Target, a DUF1934 domain-containing protein from Floricoccus: MKIKIKNIVLADGEEEVIEQIHDGQVVEKNGWIYLTYVDEEGFKNVIKLNDESLMLTRFAEQNTKMNFILGQAEATIMTPVGVQFLTTDTSRFEKNGNHVKIDYSLNQNNFKFADYKLEIGFDL

Starting nanobody binder (VHH), numbered sequentially along the chain: QVQLQESGGGLVQAGGSLRLSCAASGSIIYLSDNTWYRQAPGKQREWVATMLFNGVAAYASSVEGRFTLSRDNAKNTVYLQMNSLKPEDTAVYYCNLLPILREYWGQGTQVTVSS

In silico complex, binder last:
Amino acid sequence: MKIKIKNIVLADGEEEVIEQIHDGQVVEKNGWIYLTYVDEEGFKNVIKLNDESLMLTRFAEQNTKMNFILGQAEATIMTPVGVQFLTTDTSRFEKNGNHVKIDYSLNQNNFKFADYKLEIGFDL
Amino acid sequence: QVQLQESGGGLVQAGGSLRLSCAASGSIIYLSDNTWYRQAPGKQREWVATMLFNGVAAYASSVEGRFTLSRDNAKNTVYLQMNSLKPEDTAVYYCNLLPILREYWGQGTQVTVSS
């Protein structure tokens, strides 16, 4: 099974495309879809989603977690100097079958760093 | 696809200085956390320094006051300035870049400090 993740960074009139493709598994349980894969660094990742929300967790000694739902949600990114606490502000969440489109900004302390367009595709 | 290229390593005598560069393809340096790691032969990889994209920087105690991170967004490059080098600083130095949701690594650059 292929899981495709495309995150487009929009800043200063420029676009930067960050793509990754993983071999993984797709499980549907109790109205949720779970995408699981091991990344290039060997860490387990789980994407939990439905028609309205998506949560990505990267499992390590301390987890990185990003939440997406219309409006504000929490993001925590594990770094060597500790956890970086951020906020996602999602303006568009669309799921069409096995394709999810999320438009969001990344914020900290009421400061917006950039706008992003996240696309996730998966095969069943 | 982002690619990282480290440069600036080499042989230097103790007390000397080197500046390591990590150049990224694409314009993502200023929206990325940058971390440097090093690994000496027969030792585990150790953290050296991190600069978060919000501008906060921190250093391992063994290098604090001697090493300085900086970035040049126009050149899409991050730098590790290494001053007052010691033989204990001898290692392969690796650049790590985290621009959200994906981690990138360079292939490493050798630094050798002779006594």

All structures and binding changes reported here were predicted computationally, and none was measured.

## Mutant 1: A58Y

In the A58Y mutant, predicted recognition of the target was better. Binder position 58, in CDR2, lay against V81 in a target loop both before and after the substitution. The tyrosine ring probably covered more of this hydrophobic side chain than the alanine methyl could. Binder L101 lost its contact with target L118, but A58Y was kept in the parent sequence.

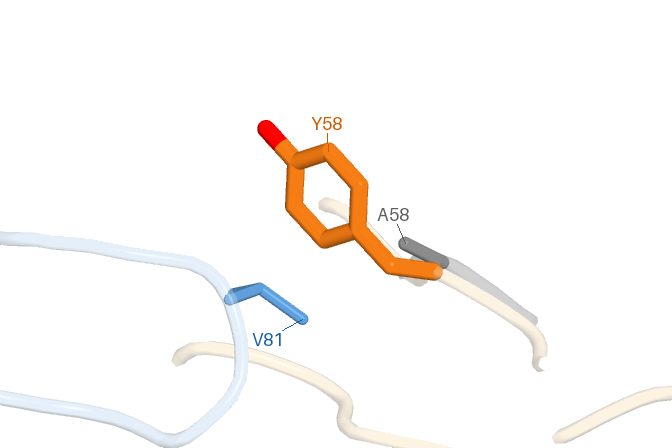
A58Y beside target V81, with the old side chain in gray, the new one in orange and target residues in blue. In every panel, a dashed line is a polar contact in that particular model; some don't hold up in repeat predictions, and the text doesn't count them.

## Mutant 2: L52E

L52E, applied to this parent, was predicted to yield a much looser binder. The CDR2 leucine had rested against target T79, V81 and Q84, whereas the mutant could not be placed reliably on the target. Burying a carboxylate on this uncharged patch would plausibly cost its hydration with no salt bridge in return. L52 was retained.

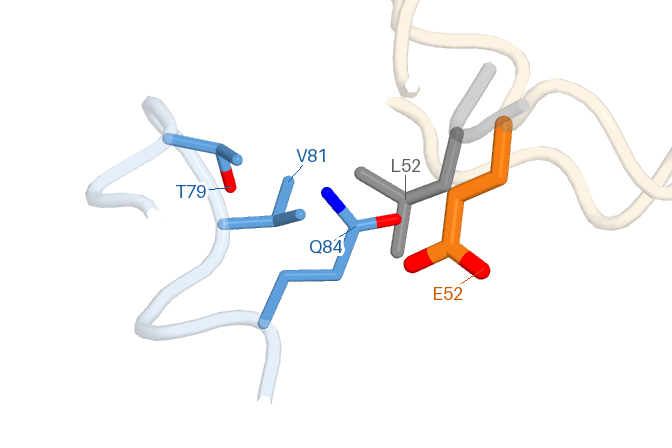
L52E laid onto the parent's pose, with target T79, V81 and Q84.

## Mutant 3: L52F

Our calculations indicated that L52F disfavored complex formation. Phenylalanine reached the same target residues as leucine, T79, V81 and Q84. However, binder T50 lost target V81 and binder Y104 lost target I18, while binder L101 regained target L118. Taken with L52E, this suggested that the site needed a nonpolar side chain of the right shape, and that a rigid ring disturbed its neighbors. The parent was unchanged.

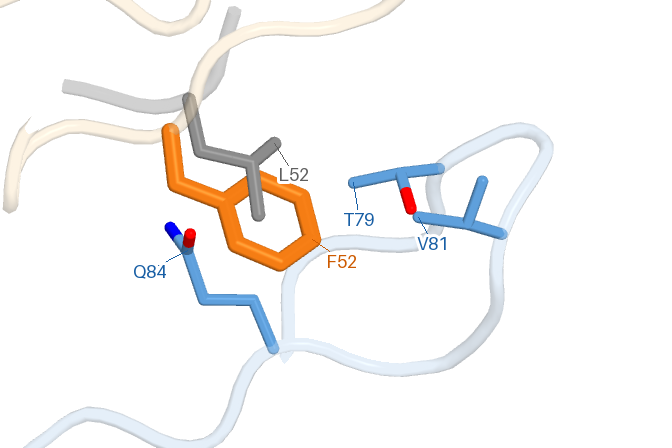
L52F with target T79, V81 and Q84.

## Mutant 4: F53K

It seemed from the model that F53K, placed in the parent sequence, was strongly unfavorable to binding. The CDR2 phenylalanine had sat against target L86 and F113, and with lysine no dependable binding arrangement emerged. A charged amino group was probably a poor match for these hydrophobic side chains. The substitution was dropped.

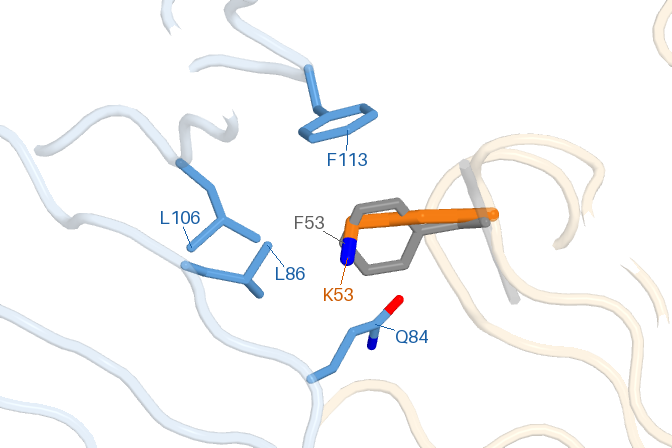
F53K laid onto the parent's pose, with target Q84, L86, L106 and F113.

## Mutant 5: T50W and N54H

In the T50W/N54H mutant, computed recognition of the target was far poorer. In the parent's CDR2, T50 touched target V81 and N54 formed a hydrogen bond to target Q108. The mutant's position on the target was uncertain. Tryptophan may have crowded the target loop, or histidine may have failed to replace the amide's hydrogen bond, but the effects could not be separated. Neither substitution was kept.

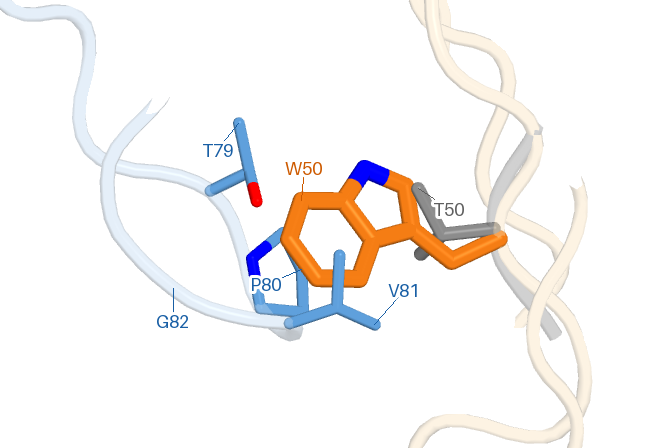
T50W laid onto the parent's pose, with target T79, P80, V81 and G82.

## Mutant 6: I28E

I28E gave what was modelled as a much weaker binder. The CDR1 isoleucine had leaned on target E16. Glutamate kept that contact and added a backbone hydrogen bond, but it also brought a negative charge close to E16, and repulsion probably outweighed the gain. In CDR3, binder P99 and Y104 lost target I18, and binder R102 lost its hydrogen bond to the target E19 backbone. I28 stayed.

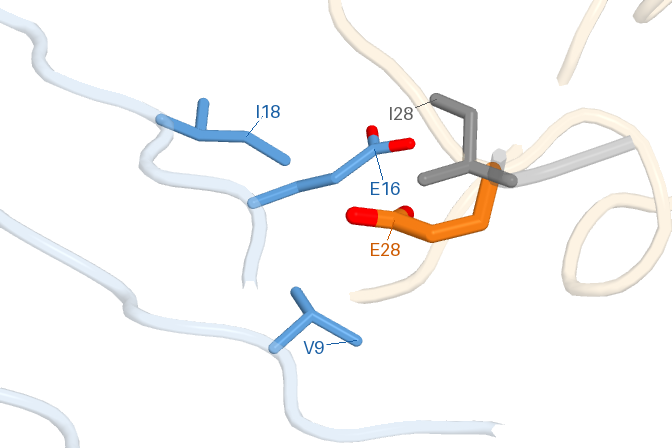
I28E with target V9, E16 and I18.

## Mutant 7: S27T and Y104N

The calculations indicated that S27T with Y104N strongly disfavored the complex. Binder S27, in CDR1, had hydrogen-bonded to target E14 and, through its backbone, to target E16; threonine only grazed target E16 and I18. Binder Y104, in CDR3, had covered target I18, while the smaller, polar asparagine made no lasting contact.

Binder N54, P99 and L101 also lost contact with target Q108, I18 and M66, respectively. Either substitution could have started this wider loosening, and both were discarded.

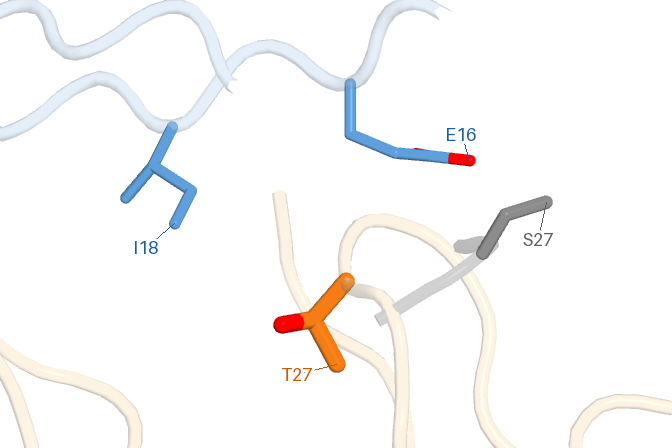
S27T with target E16 and I18, the parent laid onto the mutant's pose.

## Mutant 8: Y30S and L31V

Y30S and L31V together appeared favorable to predicted binding. Both lay in CDR1. Serine preserved the tyrosine's hydrogen bond to target D12 with a much smaller side chain. Valine exchanged leucine's firm contact with target F113 and A114 for light contact across target V9, A11, F113, A114 and Y116.

Binder I100 also gained target Y116. Smaller CDR1 side chains may have let the neighboring CDR3 settle better, although neither substitution could be credited alone. Both entered the parent sequence.

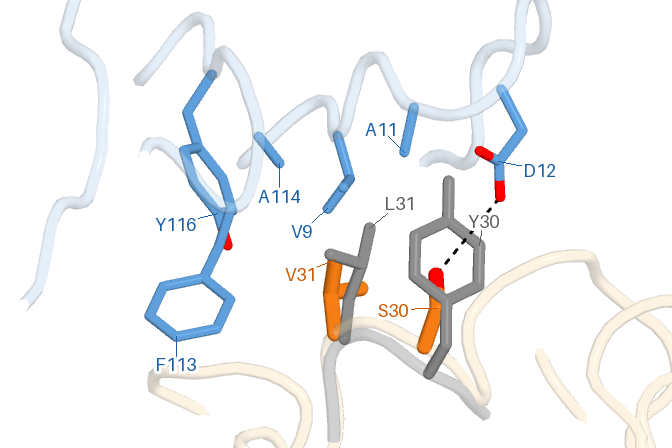
Y30S and L31V with target V9, A11, D12, F113, A114 and Y116.

## Mutant 9: T50A and Y104F

In the T50A/Y104F mutant, predicted recognition of the target was intact. Alanine at binder position 50 kept only a faint contact with target V81. Phenylalanine at binder position 104 sat more firmly on target I18 than tyrosine had in this parent, and binder V31 gained target A114. Small losses and gains may have cancelled, or neither substitution mattered much. The parent was left as it was.

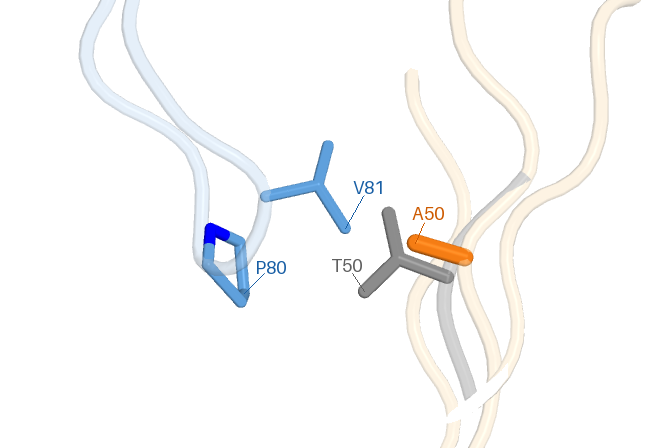
T50A with target P80 and V81.

## Mutant 10: F53I

F53I, applied to the parent, yielded a binder predicted to be tighter. Binder F53 had contacted target Q84, L86, L106 and F113, whereas isoleucine kept only F113, so the contacts did not explain the gain. One possibility was that a compact side chain fitted with less strain while preserving the hydrophobic character that lysine had lacked. F53I was carried forward.

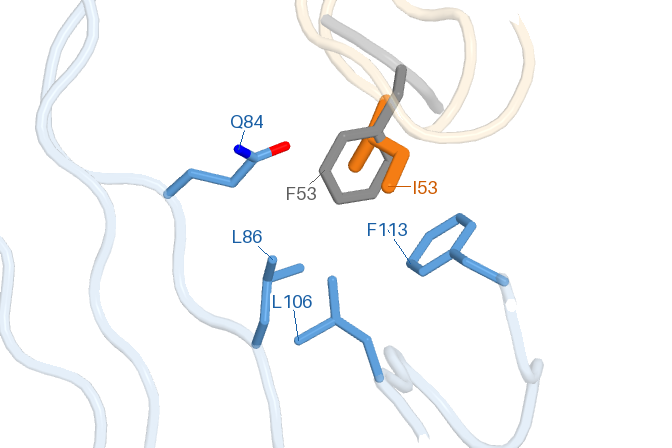
F53I with target Q84, L86, L106 and F113.

## Mutant 11: I53F and E103L

Our calculations indicated that I53F with E103L heavily disfavored complex formation. The restored phenylalanine touched target L86 as well as F113. In CDR3, binder E103 had formed a salt bridge with target R58 while lying close to the like-charged target E41. Leucine kept contact with E41 and removed that repulsion, but gave up the salt bridge. Binder V31 and I100 also lost target V9 and L106, respectively.

Reversing F53I was expected to cost something, and the size of the drop suggested that losing the salt bridge added to it. Neither substitution was kept.

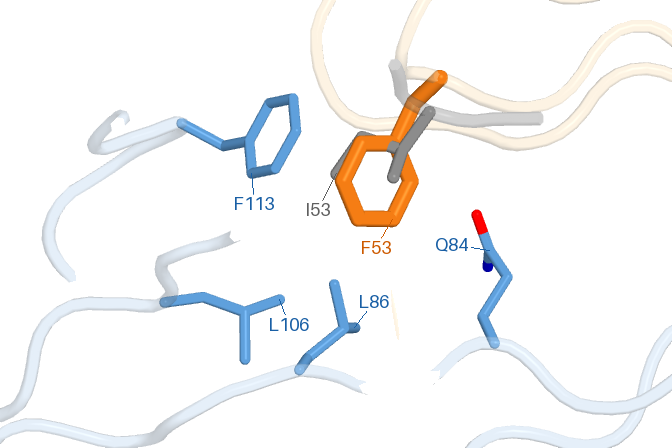
I53F with target Q84, L86, L106 and F113.

## Mutant 12: R102P

In the model, R102P seemed highly unfavorable to binding. The CDR3 arginine had lain along target I18 and Q20, hydrogen-bonded to the target E19 backbone and formed a salt bridge with target E40. Proline touched target I5, I18 and Q20 but made neither polar interaction.

The binder shifted: its V2 and S25 found new contacts along target E16 to I18, while its S27, V31 and T50 lost target E14, V9 and V81, respectively. Both the missing polar interactions and proline's constrained backbone probably contributed. R102 was retained.

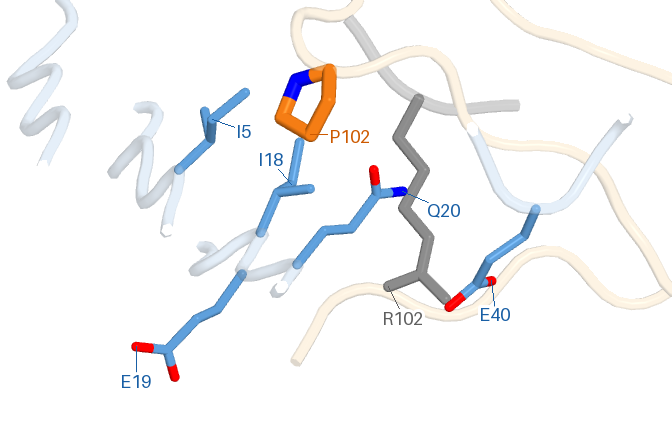
R102P with target I5, I18, E19, Q20 and E40.

## Mutant 13: L101I

In the L101I mutant, computed recognition of the target was essentially unchanged. The CDR3 leucine had contacted target L56 and M66 and made a backbone hydrogen bond to target Q20. Isoleucine only brushed target N7, Q20, M66 and L118, and binder E103 lost its close contact with target E41. The thinner contacts carried no evident penalty, perhaps because an equally sized hydrophobic residue still occupied the site. The parent kept leucine.

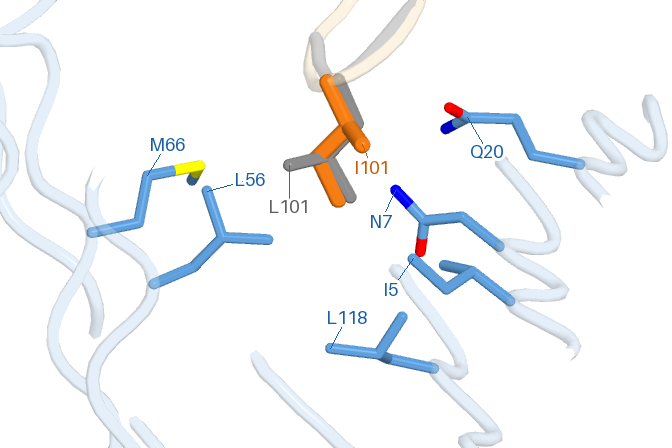
L101I with target I5, N7, Q20, L56, M66 and L118.

## Mutant 14: L98N

L98N yielded a binder predicted to be about equivalent to the parent. This CDR3 leucine had only skimmed target I77 and M78, and asparagine made no persistent contact. Binder I100 also lost target L106. Position 98 seemed peripheral enough to accept a polar residue, but L98N offered no advantage and was not adopted.

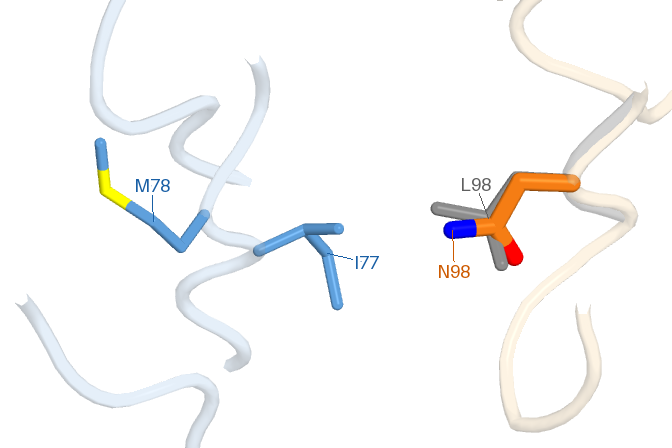
L98N with target I77 and M78.

## Mutant 15: D33P

By our calculations, D33P strongly disfavored complex formation. The CDR1 aspartate had hydrogen-bonded to target Q84, whereas proline rested against target T79. Binder V31 also traded target V9 for F113. Proline's side chain could not replace the hydrogen bond, and its ring may have reshaped CDR1 as well. D33 stayed.

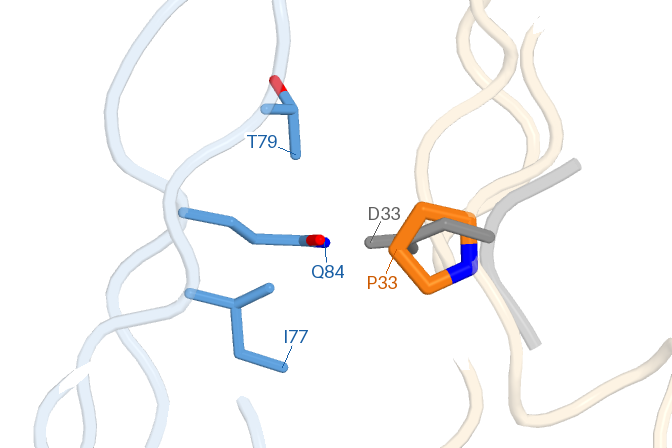
D33P with target I77, T79 and Q84.

## Mutant 16: S30N

It seemed that S30N, placed in the parent sequence, was inconsequential for predicted binding. Binder S30 had hydrogen-bonded to target D12, while asparagine found no stable partner. That bond apparently contributed little, as is common when water can readily substitute for either partner. The parent kept serine.

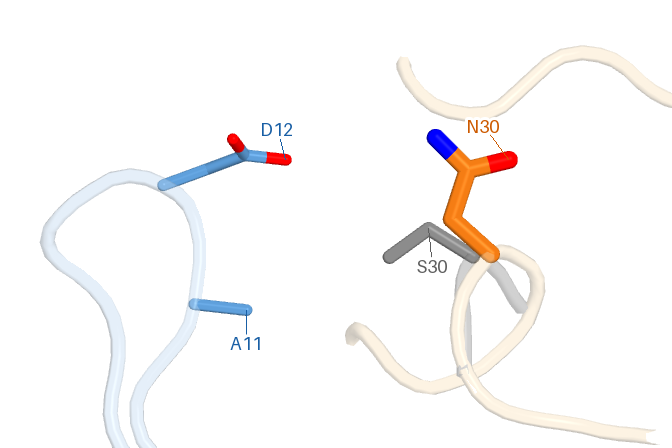
S30N with target A11 and D12.

## Mutant 17: L101F

In the L101F mutant, modelled recognition of the target was about the same. Phenylalanine preserved the leucine's contacts with target L56 and M66 and its backbone hydrogen bond to target Q20, and also reached target N7, F68 and L118. Together with L101I, this suggested a site that accepted several hydrophobic shapes without rewarding extra contact. L101F was not carried forward.

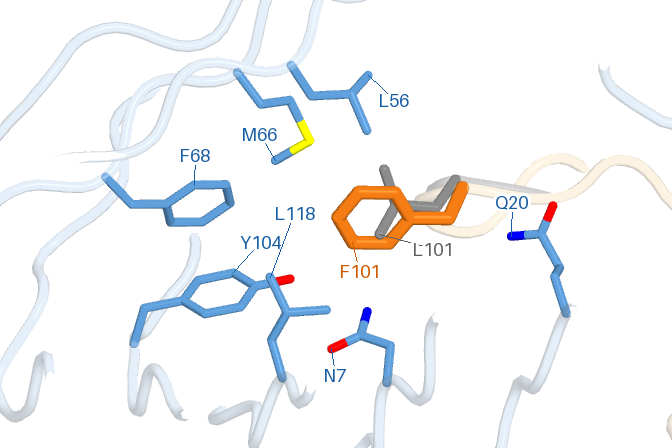
L101F with target N7, Q20, L56, M66, F68, Y104 and L118.

## Mutant 18: D33S and R102F

D33S with R102F was predicted to yield a looser binder. Serine at binder position 33 retained only a marginal contact with target Q84 in place of the hydrogen bond. Phenylalanine at binder position 102 still lay on target I18 and Q20 but lost the polar interactions with target E19 and E40. Binder I53 gained a backbone hydrogen bond to target Q84, while binder V2 and E103 lost close contact with target E16 and E41, respectively.

The penalty could not be divided between the substitutions. It was milder than that of either proline mutant, consistent with proline imposing an additional backbone cost. Neither substitution was kept.

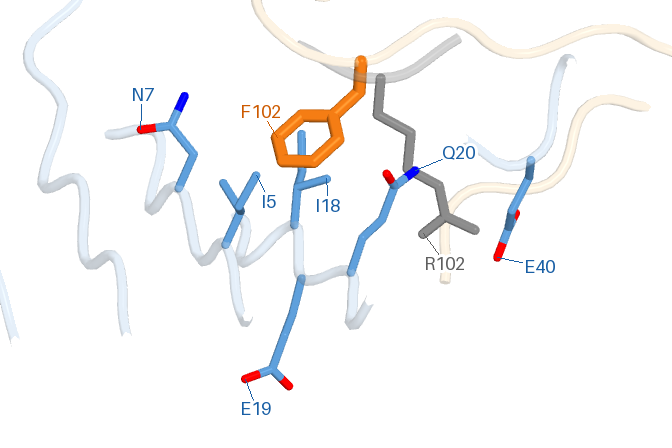
R102F with target I5, N7, I18, E19, Q20 and E40.

## Final design

The best design was mutant 10, which carried Y30S, L31V, F53I and A58Y. Its interface was modelled with confidence, and it was predicted to bind far better than the starting nanobody.

Final sequence: QVQLQESGGGLVQAGGSLRLSCAASGSIISVSDNTWYRQAPGKQREWVATMLINGVAYYASSVEGRFTLSRDNAKNTVYLQMNSLKPEDTAVYYCNLLPILREYWGQGTQVTVSS

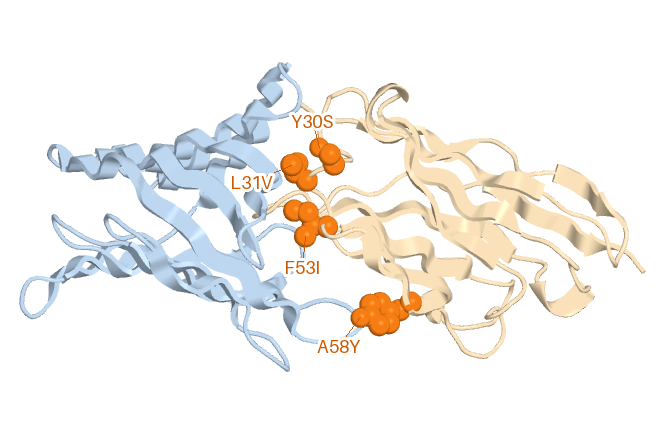
The final complex, with the target in pale blue, the binder in pale orange and the side chains that differ from the start as orange spheres.

## What the target wanted from a binder

The predictions favored well-fitted, uncharged side chains in and around CDR2. Binder W47, T50, L52 and Y58 surrounded target V81, with tyrosine preferred to alanine at 58 and leucine to phenylalanine at 52. Against target F113, isoleucine was preferred to phenylalanine at binder position 53. In CDR1, the smaller S30/V31 pair was favored as a unit. In CDR3, binder I100 and L101 covered the hydrophobic surface around target M66, and position 101 accepted leucine, isoleucine or phenylalanine about equally.

The predictions also favored keeping the polar partners: binder R102 with target E40 and the E19 backbone, binder D33 with target Q84 and, less directly tested, binder E103 with target R58. Binder S27 and N54 were changed only within unfavorable pairs, so their individual importance remained uncertain. Binder positions 30 and 98 appeared tolerant.

The substitutions to avoid, by these calculations, were glutamate at binder position 52, lysine at 53, an acidic residue at 28 beside target E16, and proline at 33 or 102. More extensive contact alone did not reliably improve predicted binding; matching side-chain shape and charge to each patch appeared to matter more.